# Designing a nanobody against a TIGR04076 family protein

The target is a bacterial TIGR04076 family protein: MKISPKNSWTEEMTVEEEKGGIKFIATVTGLKGDCHAHHRLGQTIELNCYESGGLCGFFYHDIFPYLNAMQFGGKYPWWDKDMIEVECPDRYNTVSLRIERKK

The starting nanobody is: EVQLQASGGGLVQAGGSLRLSCAASRSISDFISMGWYRQAPGKQRELVASINSYDSTVYPDSVKGRFAISRDNAENTVYLQMNSLKPEDTAVYYCNTYLDNRREFWGQGTQVTVSS

Backbone model:
Amino acid sequence: MKISPKNSWTEEMTVEEEKGGIKFIATVTGLKGDCHAHHRLGQTIELNCYESGGLCGFFYHDIFPYLNAMQFGGKYPWWDKDMIEVECPDRYNTVSLRIERKK
Amino acid sequence: EVQLQASGGGLVQAGGSLRLSCAASRSISDFISMGWYRQAPGKQRELVASINSYDSTVYPDSVKGRFAISRDNAENTVYLQMNSLKPEDTAVYYCNTYLDNRREFWGQGTQVTVSS
Repeated sequence: MKISPKNSWTEEMTVEEEKGGIKFIATVTGLKGDCHAHHRLGQTIELNCYESGGLCGFFYHDIFPYLNAMQFGGKYPWWDKDMIEVECPDRYNTVSLRIERKK
Repeated sequence: EVQLQASGGGLVQAGGSLRLSCAASRSISDFISMGWYRQAPGKQRELVASINSYDSTVYPDSVKGRFAISRDNAENTVYLQMNSLKPEDTAVYYCNTYLDNRREFWGQGTQVTVSS
């Protein structure tokens, strides 16, 4: 019997996930006010934990835990791990975003 | 480099339908999304419909339920089906694409005029 150290966090990662090749498609689905990062309704960005794709830095920072969970096999019990809908933290100039895992 | 050709505009009675086409000069499977925008005289250009590579769609409330975007990868063409047209839908309609995060391309506009 062979015994090897295992890290349960990384054991089920695919080669694609380990290389950081997983990408997501983010679509601007809503706008309230005037986005200081100049995002526009319908704008589409590819992004992941390594590349922001030009998403507003405040928004990218705020959603990073979700990207991290979805990219590296984490789970949250309250949403679909292949897609989330989120709003940026600016309550006055709010961007709504749909993020879907690229297949 | 991407060239987009929008067509299918015209004059139509209120309540009527039109189908716009946007033909691309390369495979649309390369794009992360395609969309339709419109601009009426004196107004800002606004989104009408967007479709991404997963066929997920976005519509503003003003057209939701009346307009439908679709794509045909074999024909390298994106369509906008416009139903229940109203005079306020009168505008120049433009298609665009996001090839990647840095490259966005626009087609020439096609005029849609809805008479009462």

All structures and binding outcomes here are computational predictions, not laboratory measurements.

1. With N52K, the binder is predicted to be a far weaker hit than the starting design, our initial reference. In CDR2, the binder's N52 rests against target I25 and hydrogen-bonds to target E100. Lysine might seem a natural partner for that glutamate, but the variant has no reliable pose, suggesting that the longer side chain does not fit.

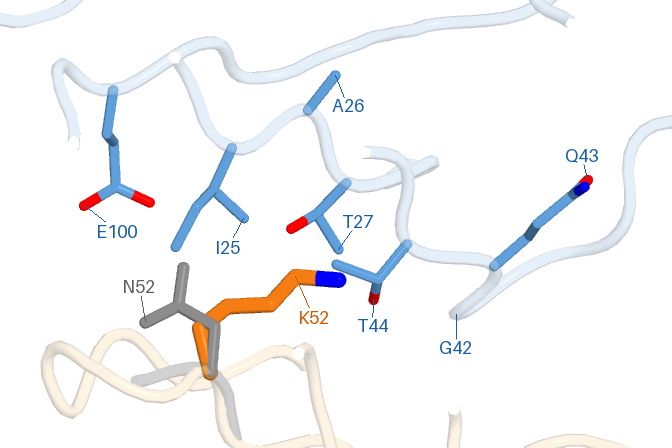
N52K laid onto the earlier pose, with the old side chain gray, the new one orange, and target residues including I25, T27 and E100 blue. Each close-up shows one of several predicted models, with close polar atoms joined by dashes; the text goes by what most predictions agree on, which may be fewer bonds.

2. Given N101K, binding is expected to be greatly diminished. The binder's N101, in CDR3, sits against target I45, E46 and G53 and hydrogen-bonds to the E46 backbone. No convincing complex emerges with lysine, which may be too long to make that close approach to the main chain.

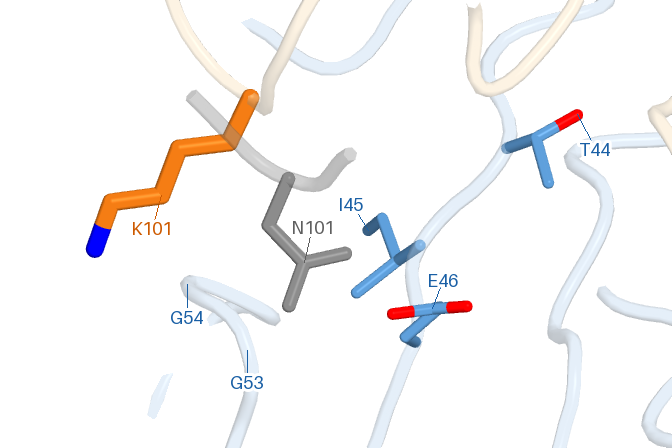
N101K beside target I45, E46 and G53.

3. With Y98F, predicted affinity stays about where it is, and the reference is unchanged. Removing the hydroxyl from this CDR3 residue costs a hydrogen bond to target R40, but the ring still lies against target Q43 and T44. Elsewhere, binder S56 gains a hydrogen bond to target R98. The hydroxyl seems dispensable, or its loss is offset.

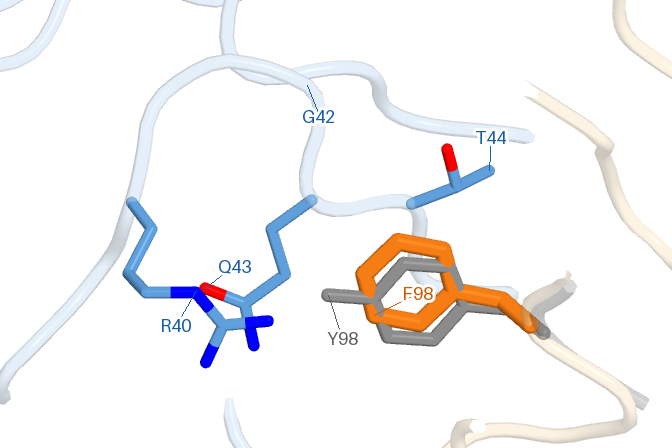
Y98F beside target R40, Q43 and T44.

4. The binder with N52Q should, by prediction, bind less avidly than the reference. Glutamine keeps the amide with which asparagine reaches target E100 and adds just one methylene, yet the binder can no longer be placed with confidence. Length appears to matter here even without a change in charge.

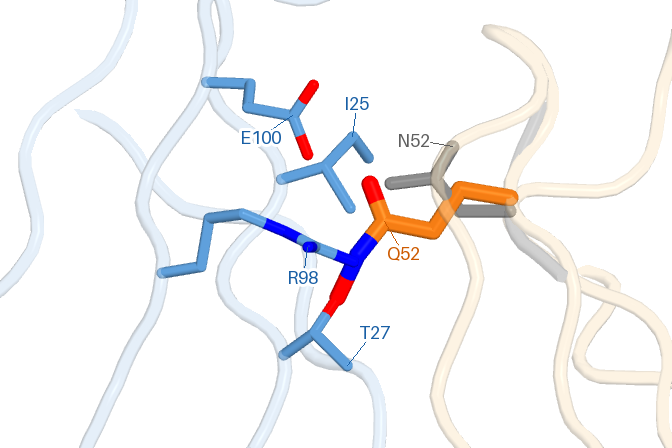
N52Q among target I25, T27, R98 and E100.

5. Following Y98L/N101R, the modelled binding is far weaker, with no dependable pose. Leucine removes the aromatic ring from target Q43 and T44, while arginine puts a long cation where asparagine meets the target's E46 backbone. The latter echoes N101K, but either replacement could be responsible.

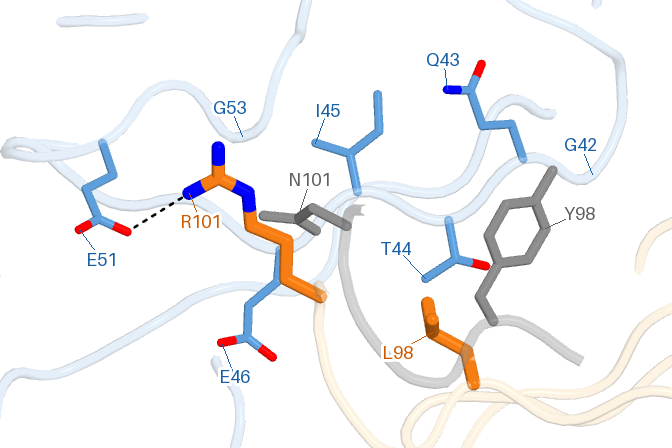
Y98L/N101R near target Q43, T44, I45 and E46.

6. The N52R/Y98A variant is predicted to engage the target far less strongly than the reference does. Arginine again lengthens the side chain facing target I25 and E100, and alanine strips away the ring covering target Q43 and T44. Both are plausible liabilities, and the uncertain structure cannot separate them.

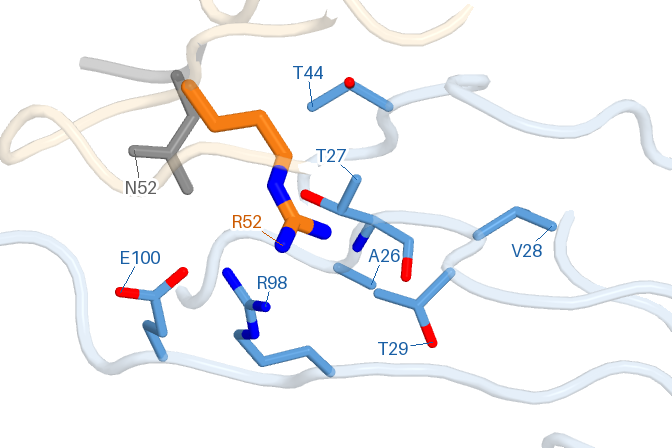
N52R laid onto the earlier pose, near target T27, R98 and E100.

7. With I32L, the binder is a stronger predicted hit and becomes the new reference. This CDR1 residue touches target T44, I45 and E46 both before and after, so moving the branch one carbon outward may simply improve the fit against that strand. Binder S56 also gains a hydrogen bond to target R98, although the same bond accompanies Y98F without a net benefit.

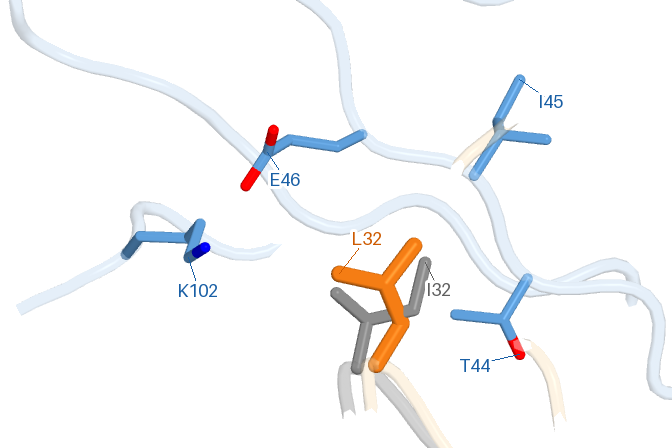
I32L against target T44, I45 and E46.

8. Given R102Y, binding is expected to be essentially unaltered, and the replacement is not kept. Neither arginine nor tyrosine makes lasting contact with the target from this CDR3 position, which probably explains why trading a positive charge for an aromatic ring matters so little.

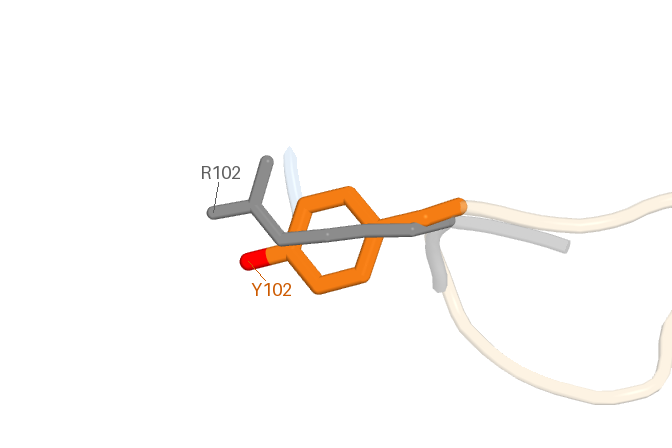
R102Y on the binder, with no target residue close enough to be drawn.

9. With N101S, computed affinity holds roughly steady, so the reference keeps its asparagine. Serine gives up the packing against target E46 but preserves the hydrogen bond to its backbone, along with the contacts to target I45 and G53. Set beside N101K, this suggests that a small polar side chain is enough here.

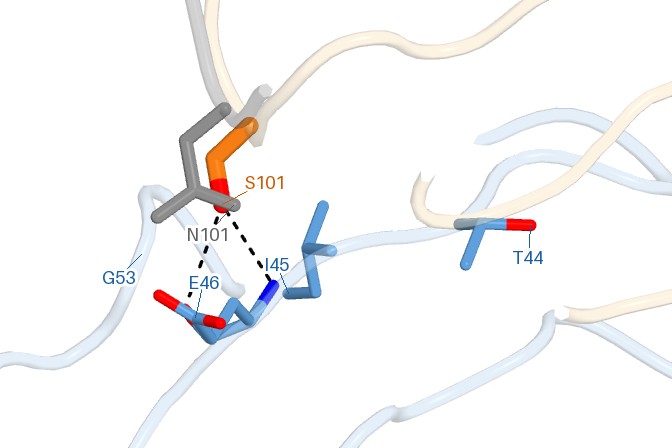
N101S beside target I45, E46 and G53.

10. The binder with L32S/V58I is expected to bind far less avidly than the reference, and its placement is uncertain. Serine removes most of the nonpolar surface offered to target T44, I45 and E46, while isoleucine enlarges the CDR2 residue touching target T29. Lost packing, crowding or both could account for the drop.

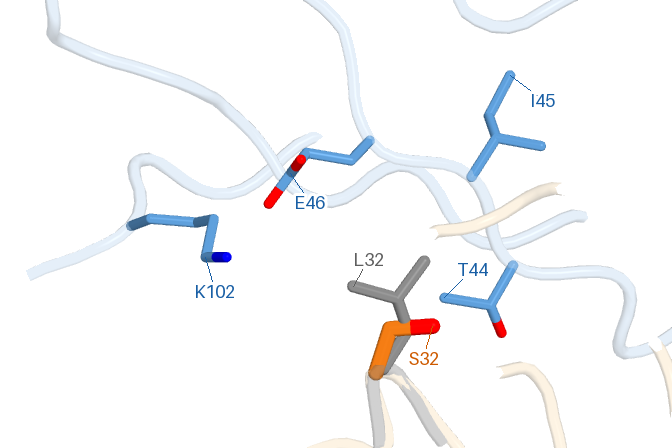
L32S laid onto the earlier pose, near target T44, I45 and E46.

11. Following L32N, the binder is predicted to bind more weakly. Asparagine resembles leucine in outline but is polar, and it only grazes target I25, T44 and E46. Binder Y98 also loses its contact with target T44, though binder N52 picks up packing against target I25. Position 32 seems to need hydrophobic character as well as shape.

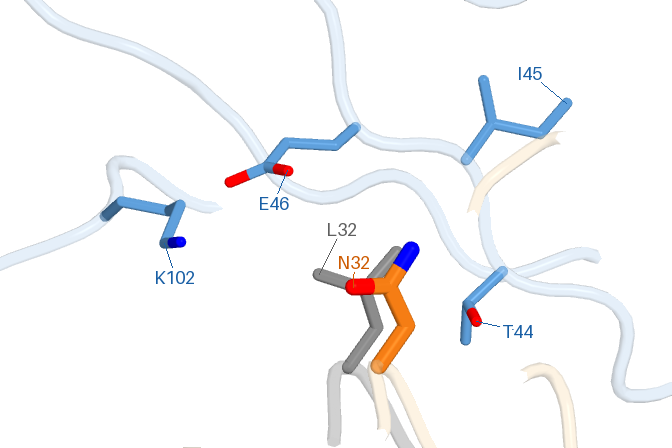
L32N beside target T44, I45 and E46.

12. The S56Q variant engages the target less strongly than the reference in the prediction. In CDR2, serine hydrogen-bonds to target R98 and E100, whereas glutamine lies against both and bonds only to E100. Binder N52 switches its hydrogen bond from target E100 to T27, and binder V58 gains contacts with target L41 and G42. Meanwhile, binder S33 loses its bond to target T44, and binder L47 leaves target G42. The larger side chain appears to shift the whole interface.

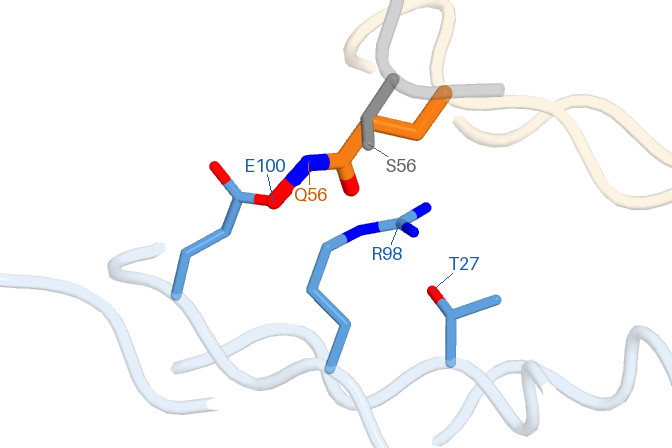
S56Q among target T27, R98 and E100.

13. With L32V/E104D, the binder is a far weaker predicted hit and has no trustworthy pose. Each replacement preserves the chemistry but removes a carbon. Valine may fall short of target T44, I45 and E46, and aspartate may strain the salt bridge from binder E104 to target R40. Neither is tested alone, so the cause stays open.

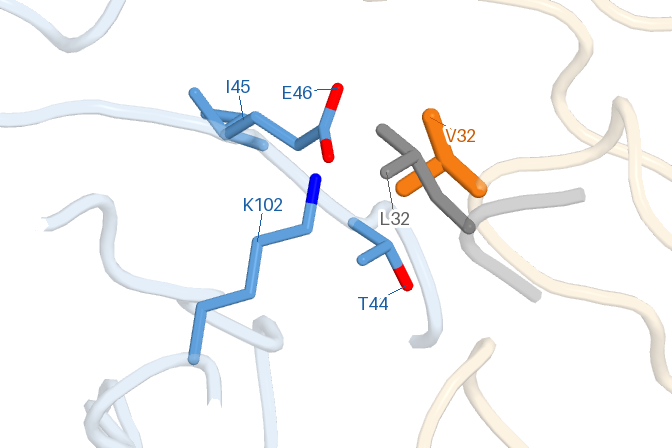
L32V beside target T44, I45 and E46.

14. Given L32T/N101Y, binding is expected to be sharply diminished, and no clear docking arrangement emerges. Both binder positions normally touch target I45 and E46. Threonine is smaller and more polar than leucine, and tyrosine is much bulkier than asparagine, so the pair may leave a gap at one spot while crowding another.

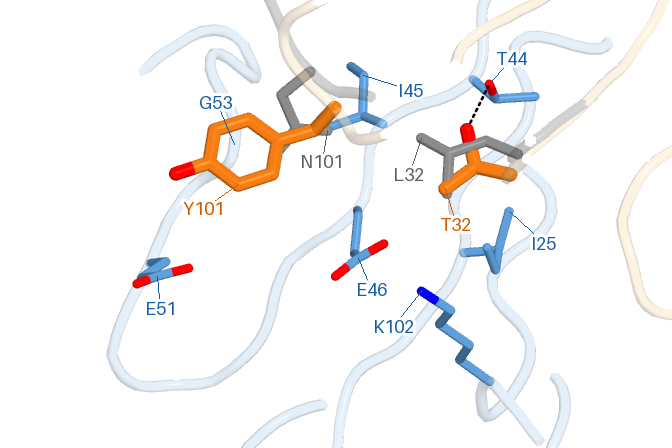
L32T/N101Y around target T44, I45, E46 and G53.

15. With N101P, predicted affinity falls steeply, and the binding geometry is unresolved. Proline has no hydrogen-bond donor to offer the target's E46 backbone, and its ring restricts the binder's own main chain. Either the missing bond or a distorted CDR3 could explain why it fares so differently from serine.

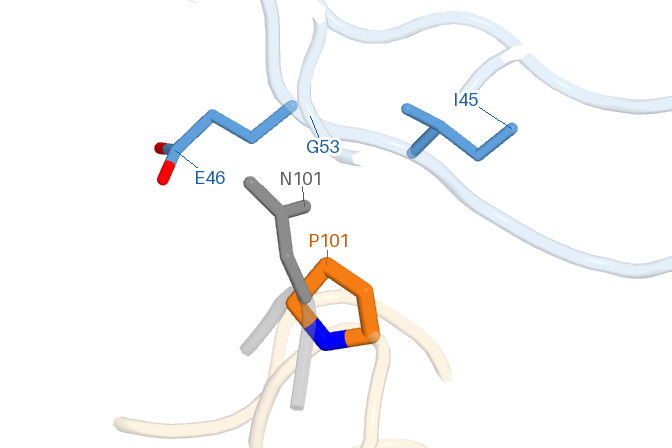
N101P near target I45, E46 and G53.

16. The binder with Y98F/R103N is predicted to bind more avidly, and both replacements join I32L in the reference. Binder F98 stays against target Q43 and T44 without the hydrogen bond to target R40, while binder position 103 makes no persistent contact before or after. These contacts do not explain the gain. Y98F alone is neutral in the starting design, which hints at a role for R103N, perhaps through charge or loop shape, but no variant isolates it.

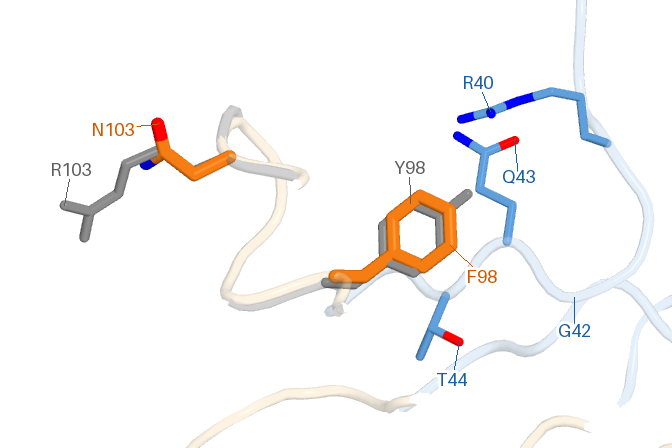
Y98F/R103N with target R40, Q43 and T44.

17. Following Y54L, modelled binding is stronger, and the replacement is carried forward. In the reference, this CDR2 tyrosine touches target I25 and K102 and hydrogen-bonds to the target's K103 backbone. Leucine gives up that bond but nestles against target I25, E100, K102 and K103. Even charged residues have nonpolar stems, and a better fit against them may outweigh the lost bond.

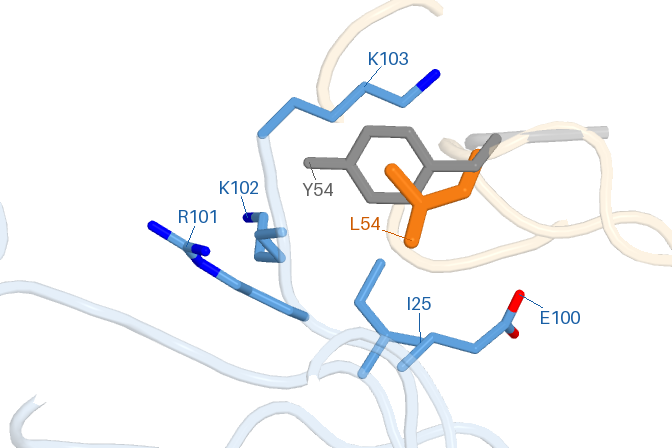
Y54L among target I25, E100, K102 and K103.

The best design overall carries I32L/Y54L/Y98F/R103N and is predicted to bind far better than the starting nanobody: EVQLQASGGGLVQAGGSLRLSCAASRSISDFLSMGWYRQAPGKQRELVASINSLDSTVYPDSVKGRFAISRDNAENTVYLQMNSLKPEDTAVYYCNTFLDNRNEFWGQGTQVTVSS

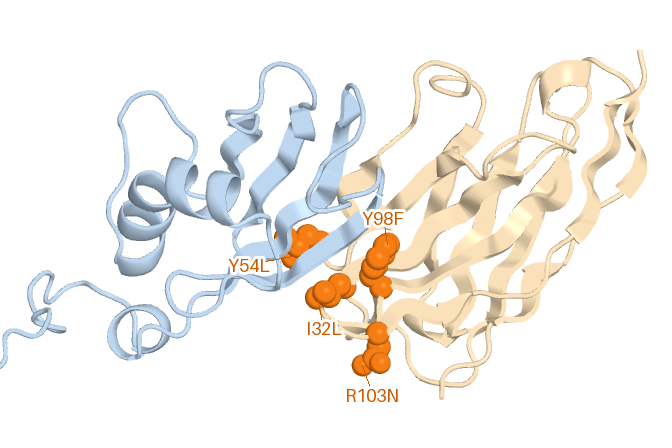
The final complex, with the target pale blue, the binder pale orange and the side chains of I32L/Y54L/Y98F/R103N as orange spheres.

For this target, the predictions favor well-fitted nonpolar side chains combined with compact polar ones. Leucine suits binder position 32, against target T44, I45 and E46, and binder position 54, against target I25 and the C-terminal residues. An aromatic ring at binder position 98 covers target Q43 and T44 and needs no hydroxyl. The short hydrogen-bonding partners are binder N52 for target E100, binder S56 for target R98 and E100, and asparagine or serine at binder position 101 for the target's E46 backbone.

The favored design also retains the salt bridge from binder E104 to target R40, along with contacts from binder S33, Y37, L47, T57 and V58, though none of these is probed alone. Binder positions 102 and 103 make no lasting contact and appear more open to change. The predictions argue against longer side chains at binder positions 52 and 56, polar ones at 32, and long cations or proline at 101.